Designing a minibinder against a Parabacteroides S24 family peptidase

The target was an S24 family peptidase from Parabacteroides, possibly a single domain of the full protein. Its binding site was made mostly of strands, with neighbouring loops and a helix near the N-terminus, and it mixed hydrophobic patches with basic side chains.

Target sequence: MKTNFEDIREAGYCYAAFRVVGDSMDNGLRDSFEDGDKLLVLPVSIEELKEGQSGFWVLEVGSSILFKQITKYDRGSETIVCHSLNPNYKDISVSVGQINKAYRVVQRRSKHTLYPAYEDI

Starting binder, 72 residues: DENDVKYPKLELKFKDDKLYADFEAYKKLSKKKEKKLKKILKKIIEDQSDDDIMDIVDAFDEEFDKLEEEDQ

Predicted structure:
Amino acid sequence: MKTNFEDIREAGYCYAAFRVVGDSMDNGLRDSFEDGDKLLVLPVSIEELKEGQSGFWVLEVGSSILFKQITKYDRGSETIVCHSLNPNYKDISVSVGQINKAYRVVQRRSKHTLYPAYEDI
Amino acid sequence: DENDVKYPKLELKFKDDKLYADFEAYKKLSKKKEKKLKKILKKIIEDQSDDDIMDIVDAFDEEFDKLEEEDQ
């Protein structure tokens, strides 16, 4: 996923950025997410979420904003399985109809690096 | 009820070959701080050309943290 301005202008994309809170996506490995990490995200329609569902997502569900890995989409029940990388957190099932906004996570920047470390996801 | 991410949510859009940005704060900011942050965001955007989009995120995040420290 390209993130420079020229790519944005040509594709017409909108991006958003969030800061991670808590440890639900932290499993102690370098490719997991810590409190304070920054996420670059791409807003995606619910229909596009149904088509390309795997990966890391920020989801506005009711009054909550979740950051999870989607591991499965069940078309029959229209539910997604949301997985936290921290094993102390249980998987949750979310009805697609409950999702107000969906954002695909496309990059992450670690809070601990003296130099920015950006990784495509 | 629990949130895994927090604001400010920084939003970046291109329209008519121009970059626009705005943000959404987790809690209400004073009008003075909100105006200051909007001015800072406009300047960050005006100073950018072919830079990485995350440099904008970092610059804004730094300014937001400075204003939070003033409240502490």
């Amino acid at each position: 996923m390209k993130t420079n301005f020229e790519d944005i202008r040509e594709a017409g994309y909108c991006y958003a950025a969030f800061r991670v809170v808590g440890d639900s996506m932290d499993n102690g490995l370098r490719d997991s997410f810590e409190d304070g990490d920054k996420l670059l995200v791409l807003p995606v329609s619910i229909e596009e979420l149904k088509e390309g569902q795997s990966g890391f997502w920020v989801l506005e569900v009711g009054s909550s904003i979740l950051f999870k890995q989607i591991t499965k989409y069940d078309r029959g029940s229209e539910t997604i399985v949301c997985h936290s990388l921290n094993p102390n957190y249980k998987d949750i099932s979310v009805s697609v109809g409950q999702i107000n906004k969906a954002y695909r996570v496309v990059q992450r920047r670690s809070k601990h690096t003296l130099y920015p470390a950006y990784e495509d996801i | 009820d629990e949130n895994d991410v927090k604001y400010p949510k920084l939003e970046l859009k291109f329209k008519d070959d121009k970059l626009y940005a705005d943000f959404e704060a987790y809690k209400k900011l004073s009008k003075k701080k909100e105006k200051k942050l909007k001015k800072i965001l406009k300047k960050i955007i005006e100073d950018q050309s072919d830079d990485d989009i995350m440099d904008i995120v970092d610059a804004f995040d730094e300014e937001f943290d400075k204003l939070e420290e003033e409240d502490q």

The binder's opening loop lay against target R19, V21 and I65 to K68, and its first strand paired with the target backbone at Y15 and A17. Its second helix brought hydrophobic residues to target F5 and L40, and acidic ones to target R19, K38 and R109.

Every structure and outcome here was computed, and none was measured in a laboratory. Mutations were always in the binder, and each variant was made from the running best and replaced it only if predicted to be better.

The first variant was K9R. In the binder's first strand, K9 rested against target A16 and F18, hydrogen-bonded to Y103 and formed a salt bridge with E60. With this mutation, engagement with the target was predicted to be preserved, and the starting design stayed. Arginine kept the packing and hydrogen bond without the salt bridge, suggesting that the bridge was dispensable.

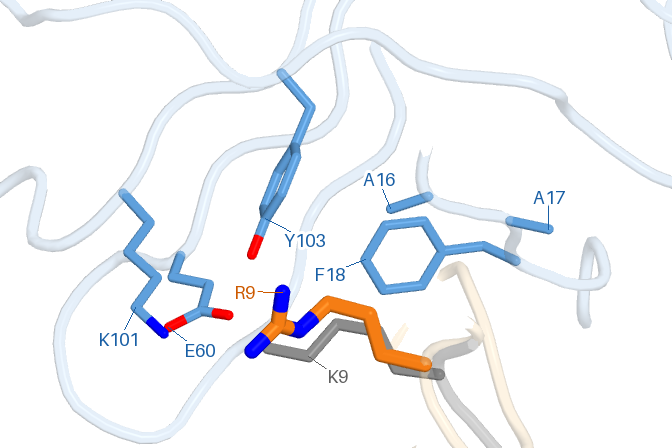
K9R, with the old side chain gray, the new one orange, and target residues including A16, F18, E60 and Y103 blue. These views use one predicted model apiece and draw its polar contacts as dashes; the description keeps to bonds found in a majority of the models.

F14W enlarged a first-strand ring that lay against F5, I8 and R9 of the target helix. In terms of predicted binding, it was an improvement and became the running best. Tryptophan leaned on target Y15 instead, while binder L19 and I53 lost some packing. The new aromatic pairing may have helped, but the contacts did not clearly explain the gain.

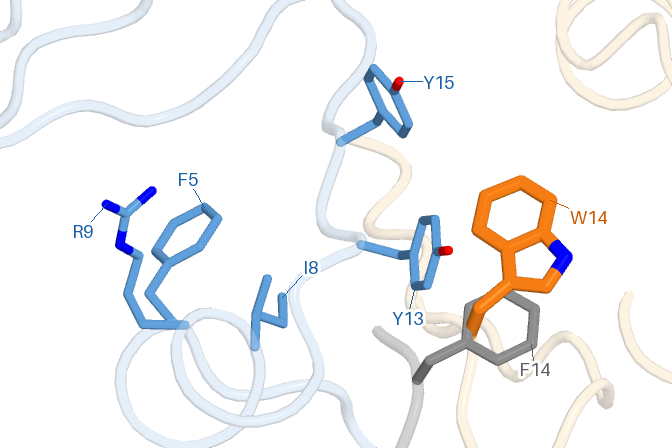
F14W with target F5, I8, R9, Y13 and Y15.

Y20K replaced a second-strand tyrosine that had no consistent contact with the target. The modelled grip loosened greatly, and the binder could no longer be placed reliably. The tyrosine may have supported the binder's own fold in a way that lysine could not.

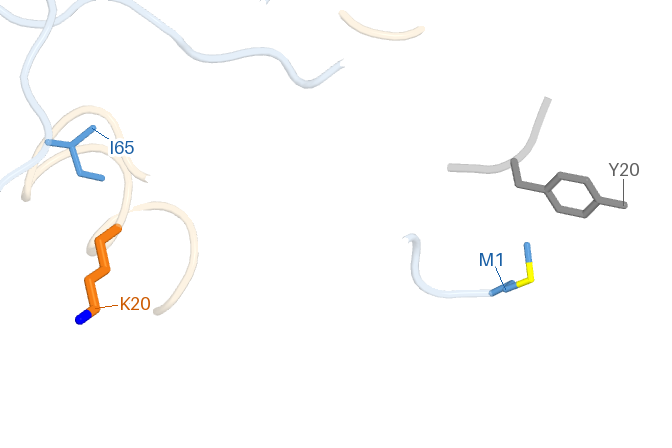
Y20K, laid onto the earlier design's pose, with target M1 and I65.

In D1R/A21S/D52S, binder D1 had hydrogen-bonded to target S63, binder D52 had engaged target R109 and Y118, and binder A21 had no regular partner. After these mutations, the computed affinity was lower. The arginine rested on target S64, and neither serine held the target. Losing the salt bridge to R109 was a plausible cause, though it was not tested alone.

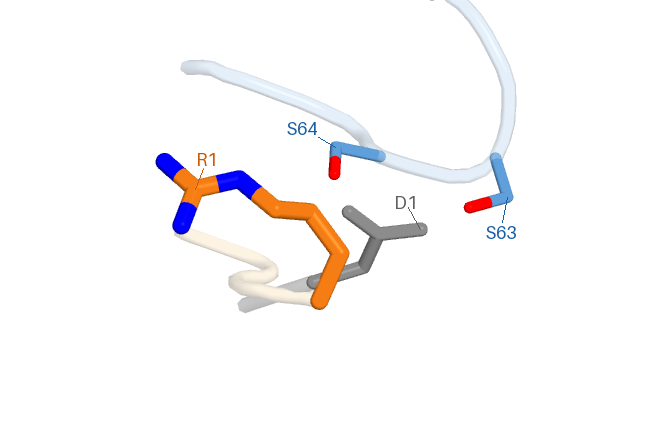
D1R with target S63 and S64.

D4E/P8E altered the opening loop. Binder D4 hydrogen-bonded to the target backbone at V21, I65 and F67, lay against L66 and paired with K68, whereas binder P8 only grazed target A17. The variant was expected to bind less tightly than the running best. Binder E4 kept those contacts and added a hydrogen bond to target S24, while binder E8 stayed peripheral. The contacts did not explain the decline, but removing proline may have made the loop too flexible.

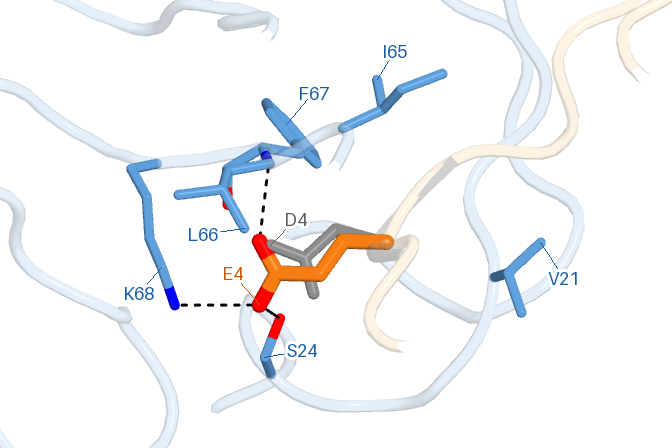
D4E with target V21, S24 and I65 to K68.

D22Y changed a second-strand aspartate with no lasting target contact. With this mutation, engagement was predicted to be impaired. Tyrosine found no partner either, while binder K9 slipped from target A16 and binder W14 from target Y15, which suggested an indirect disturbance of the first strand.

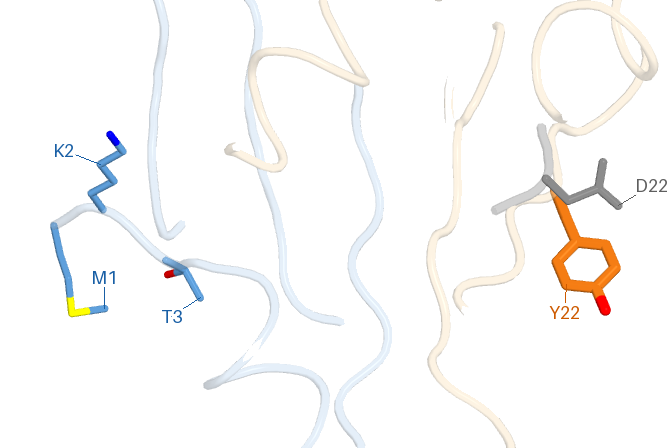
D22Y with target M1, K2 and T3.

D4V/I53M replaced both the loop aspartate that paired with target K68 and a second-helix isoleucine resting on target Y15 and L40. For predicted binding, this was a step backward. Valine merely touched target I65, giving up the hydrogen bonds and salt bridge, and methionine kept only Y15. A nonpolar side chain probably suited position 4 poorly, although either mutation could have contributed.

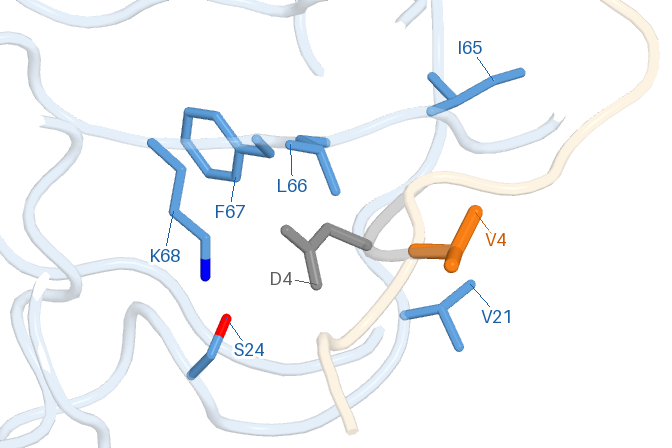
D4V with target V21, S24 and I65 to K68.

Before Y7W/M54I/D55A, binder Y7 touched target I65, and binder M54 spanned target K38, L40, R109 and Y118. Binder D55 formed a salt bridge with that R109 and a hydrogen bond with Y118. The variant's modelled grip loosened. Tryptophan additionally reached target E60, but isoleucine lost K38 and L40, alanine held nothing, and binder D52 also let go of R109. Weakening around this arginine may have outweighed any gain in the loop.

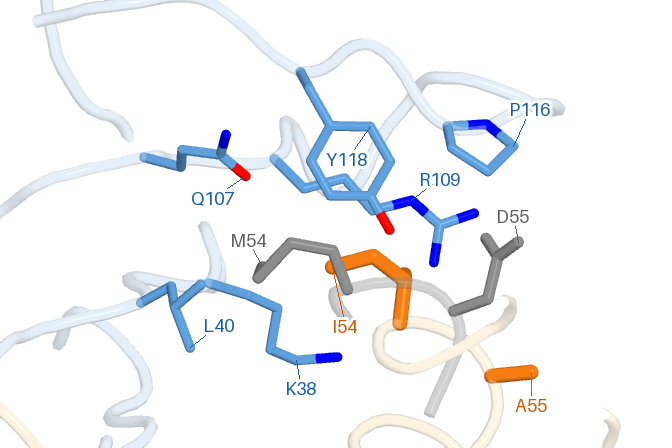
M54I/D55A with target K38, L40, R109 and Y118.

D4N/L12A removed the charge facing target K68 and shortened a leucine that met target Y15 through both packing and a backbone hydrogen bond. Afterward, the predicted affinity was lower. Asparagine hydrogen-bonded to target V21, S24 and F67 but lost K68 and I65, and alanine kept only the backbone bond. This fitted a preference for an acid at position 4, though the lost leucine packing could also have mattered.

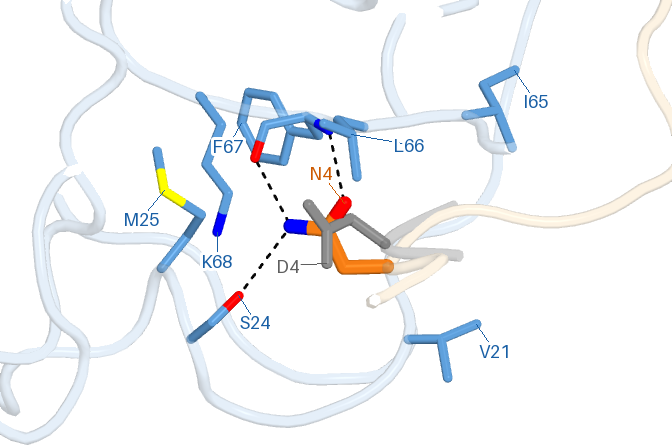
D4N with target V21, S24, I65, F67 and K68.

D55L changed only the helix aspartate that engaged target R109 and Y118. This variant was expected to bind less tightly than the running best. Leucine made no stable contact, and neighbouring binder M54 lost its packing on target L40 and its hydrogen bond to R109. As with alanine earlier, a nonpolar residue apparently could not stand in for an acid facing arginine.

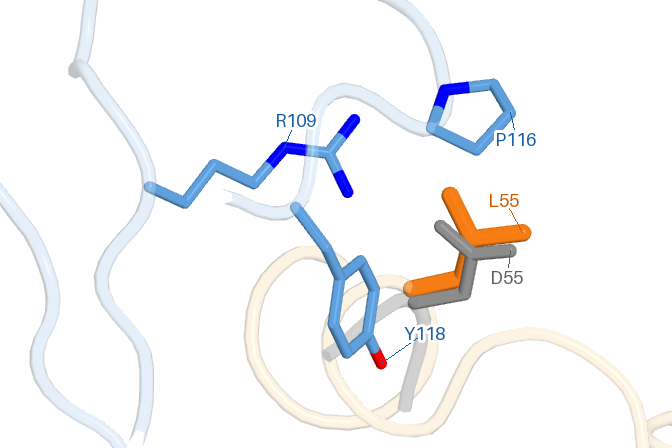
D55L with target R109, P116 and Y118.

K13F/W14F/V57A replaced a lysine that brushed target Y13, the tryptophan on target Y15 and a helix valine on target A17. With these mutations, engagement was predicted to be enhanced, and all were carried forward. Binder F13 settled against target F5, I8 and C14. The restored binder F14 kept target Y15 and added a backbone hydrogen bond to Y13, while binder A57 touched target K38. Covering the hydrophobic patch and extending the strand pairing may have helped, but no single mutation could be credited.

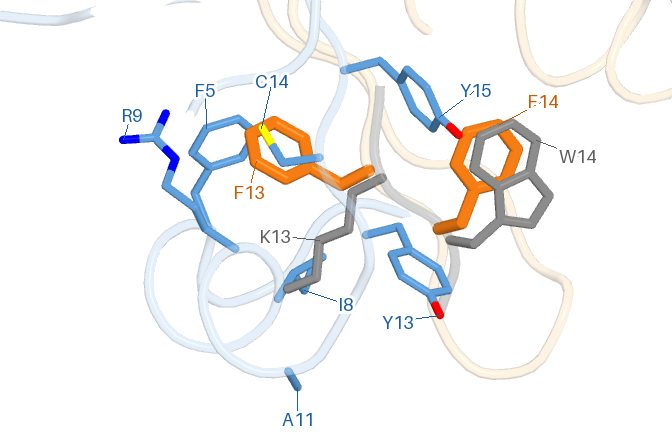
K13F/W14F with target F5, I8, Y13, C14 and Y15.

K6A trimmed a loop lysine that lay along target R19 and V21 and shared a backbone hydrogen bond with R19. In terms of predicted binding, it was a step backward from the running best. Alanine kept only the backbone bond, and binder F14 replaced F13 against the target helix. Lysine's long aliphatic stem probably contributed more than its charge cost beside the arginine.

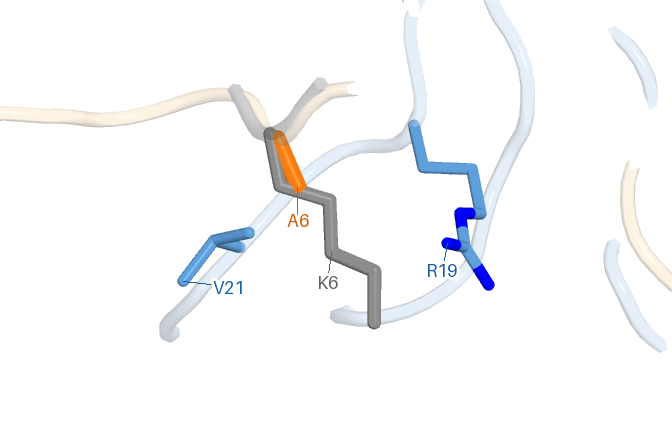
K6A with target R19 and V21.

I53K put a charge where isoleucine now only skimmed target L40. The modelled grip loosened sharply. Lysine reached target Y15, while distant binder K9 lost its packing on target A16 and F18. A charge is costly to bury among hydrophobic residues, and this one may have shifted the whole binder.

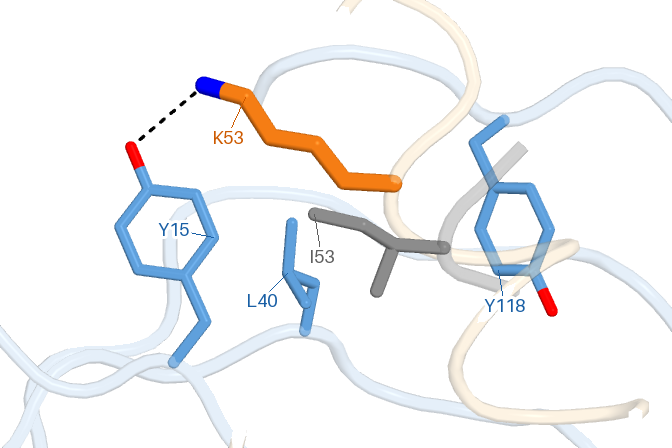
I53K with target Y15, L40 and Y118.

D61F replaced a second-helix aspartate that formed salt bridges with target R19 and K38. After this mutation, the computed affinity was higher, giving a new running best. The ring lay across target A17, F18, R19 and K38, and binder L10 gained packing on A17. Arginine and lysine have nonpolar stems, and here covering them and the adjacent strand seemed worth more than pairing with their charges.

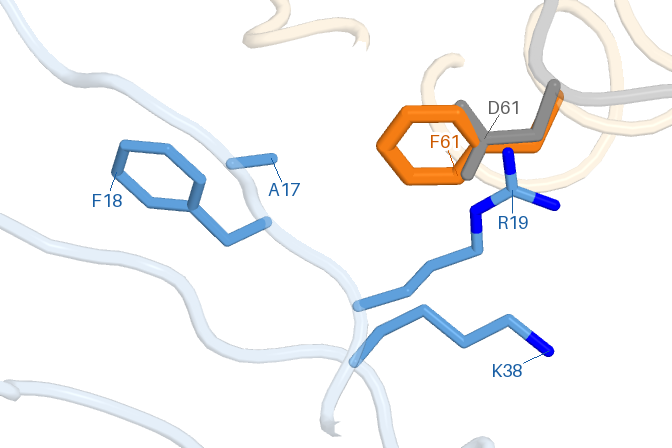
D61F with target A17, F18, R19 and K38.

K6Q/M54F/F61H changed that new ring, the lysine on target R19 and V21, and the methionine on target K38, L39, L40 and R109. The variant was expected to bind far less tightly than the running best. Glutamine added a hydrogen bond to target R19 but lost V21, and histidine kept only R19, although binder F54 spread to target Q107 and R108. Lost hydrophobic cover at positions 6 and 61 was a plausible cause, but the bulk of F54 could not be excluded.

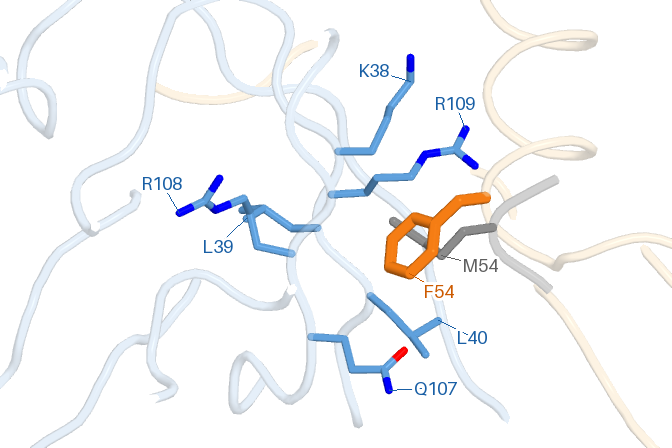
M54F with target K38 to L40 and Q107 to R109.

K9D reversed the charge of the lysine lying against target A16, F18 and Y103. With this mutation, engagement was predicted to be severely impaired, and no dependable binding arrangement emerged. Since arginine had been tolerated, the position probably needed a long, positive side chain. Aspartate offered little reach and may have been repelled by target E60.

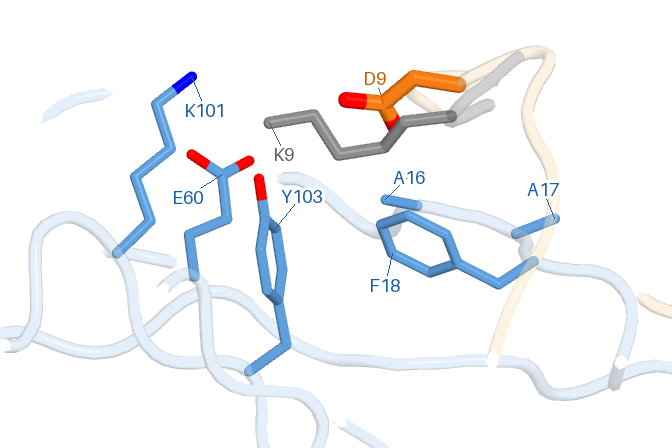
K9D with target A16, F18, E60, K101 and Y103.

Y7E/E24W changed a loop tyrosine that lightly touched target R19, E60 and I65, and a second-strand glutamate that grazed target K101. For predicted binding, this was neither a gain nor a loss, and it was not kept. Binder E7 made a backbone hydrogen bond to target R19, while tryptophan found no steady partner. Small gains and losses nearby may have cancelled.

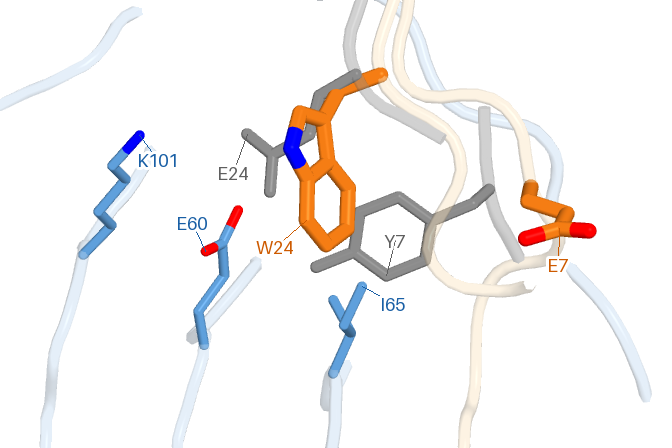
Y7E/E24W with target E60, I65 and K101.

D50Y/I53L replaced a loop aspartate without a regular target contact and the isoleucine at the edge of target L40. The modelled grip tightened, and both mutations were kept. Leucine nestled among target F5, I8, Y15 and L40, whereas tyrosine only brushed F5. The contacts pointed to a better fit of leucine in this hydrophobic patch, though neither mutation was tested alone.

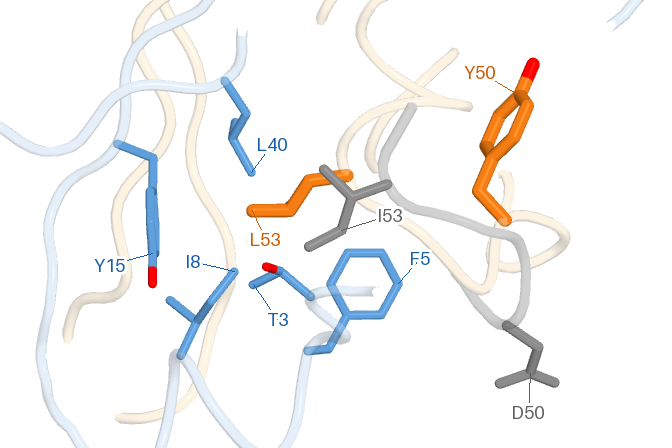
D50Y/I53L with target T3, F5, I8, Y15 and L40.

That variant was the overall best, with a confidently modelled interface and far better predicted binding than the start. It carried K13F/D50Y/I53L/V57A/D61F, position 14 having returned to phenylalanine.

Final binder: DENDVKYPKLELFFKDDKLYADFEAYKKLSKKKEKKLKKILKKIIEDQSYDDLMDIADAFFEEFDKLEEEDQ

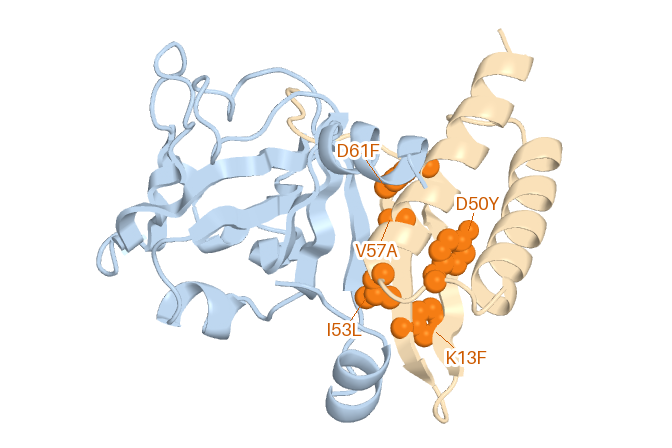
The final complex, with the target pale blue, the binder pale orange and side chains that differ from the start as orange spheres.

The predictions favored a binder whose opening loop and first strand paired with the target backbone through positions 4, 6, 10 and 12. Along that stretch they favored aspartate at 4 facing target K68, although it was only ever changed alongside other residues. They also favored lysine at 6 along target R19 and V21, and lysine or arginine at 9 reaching target F18 and Y103.

Around target F5, I8, C14, Y15 and L40, the favored combination was aromatic residues at binder positions 13 and 14 with leucine at 53, beside the retained methionine at 54. The target's basic residues called for different partners. At R109 the predictions favored acids, most clearly binder D55, whereas beside target R19 and K38 they preferred phenylalanine at 61, with binder D58 and D65 still supplying salt bridges.

The mutations to avoid, by these predictions, were above all aspartate at 9, lysine at 53 and lysine at 20, followed by alanine at 6, a nonpolar residue at 55 and tyrosine at 22. Binder Y20 and D22 appeared worth keeping even though neither steadily touched the target.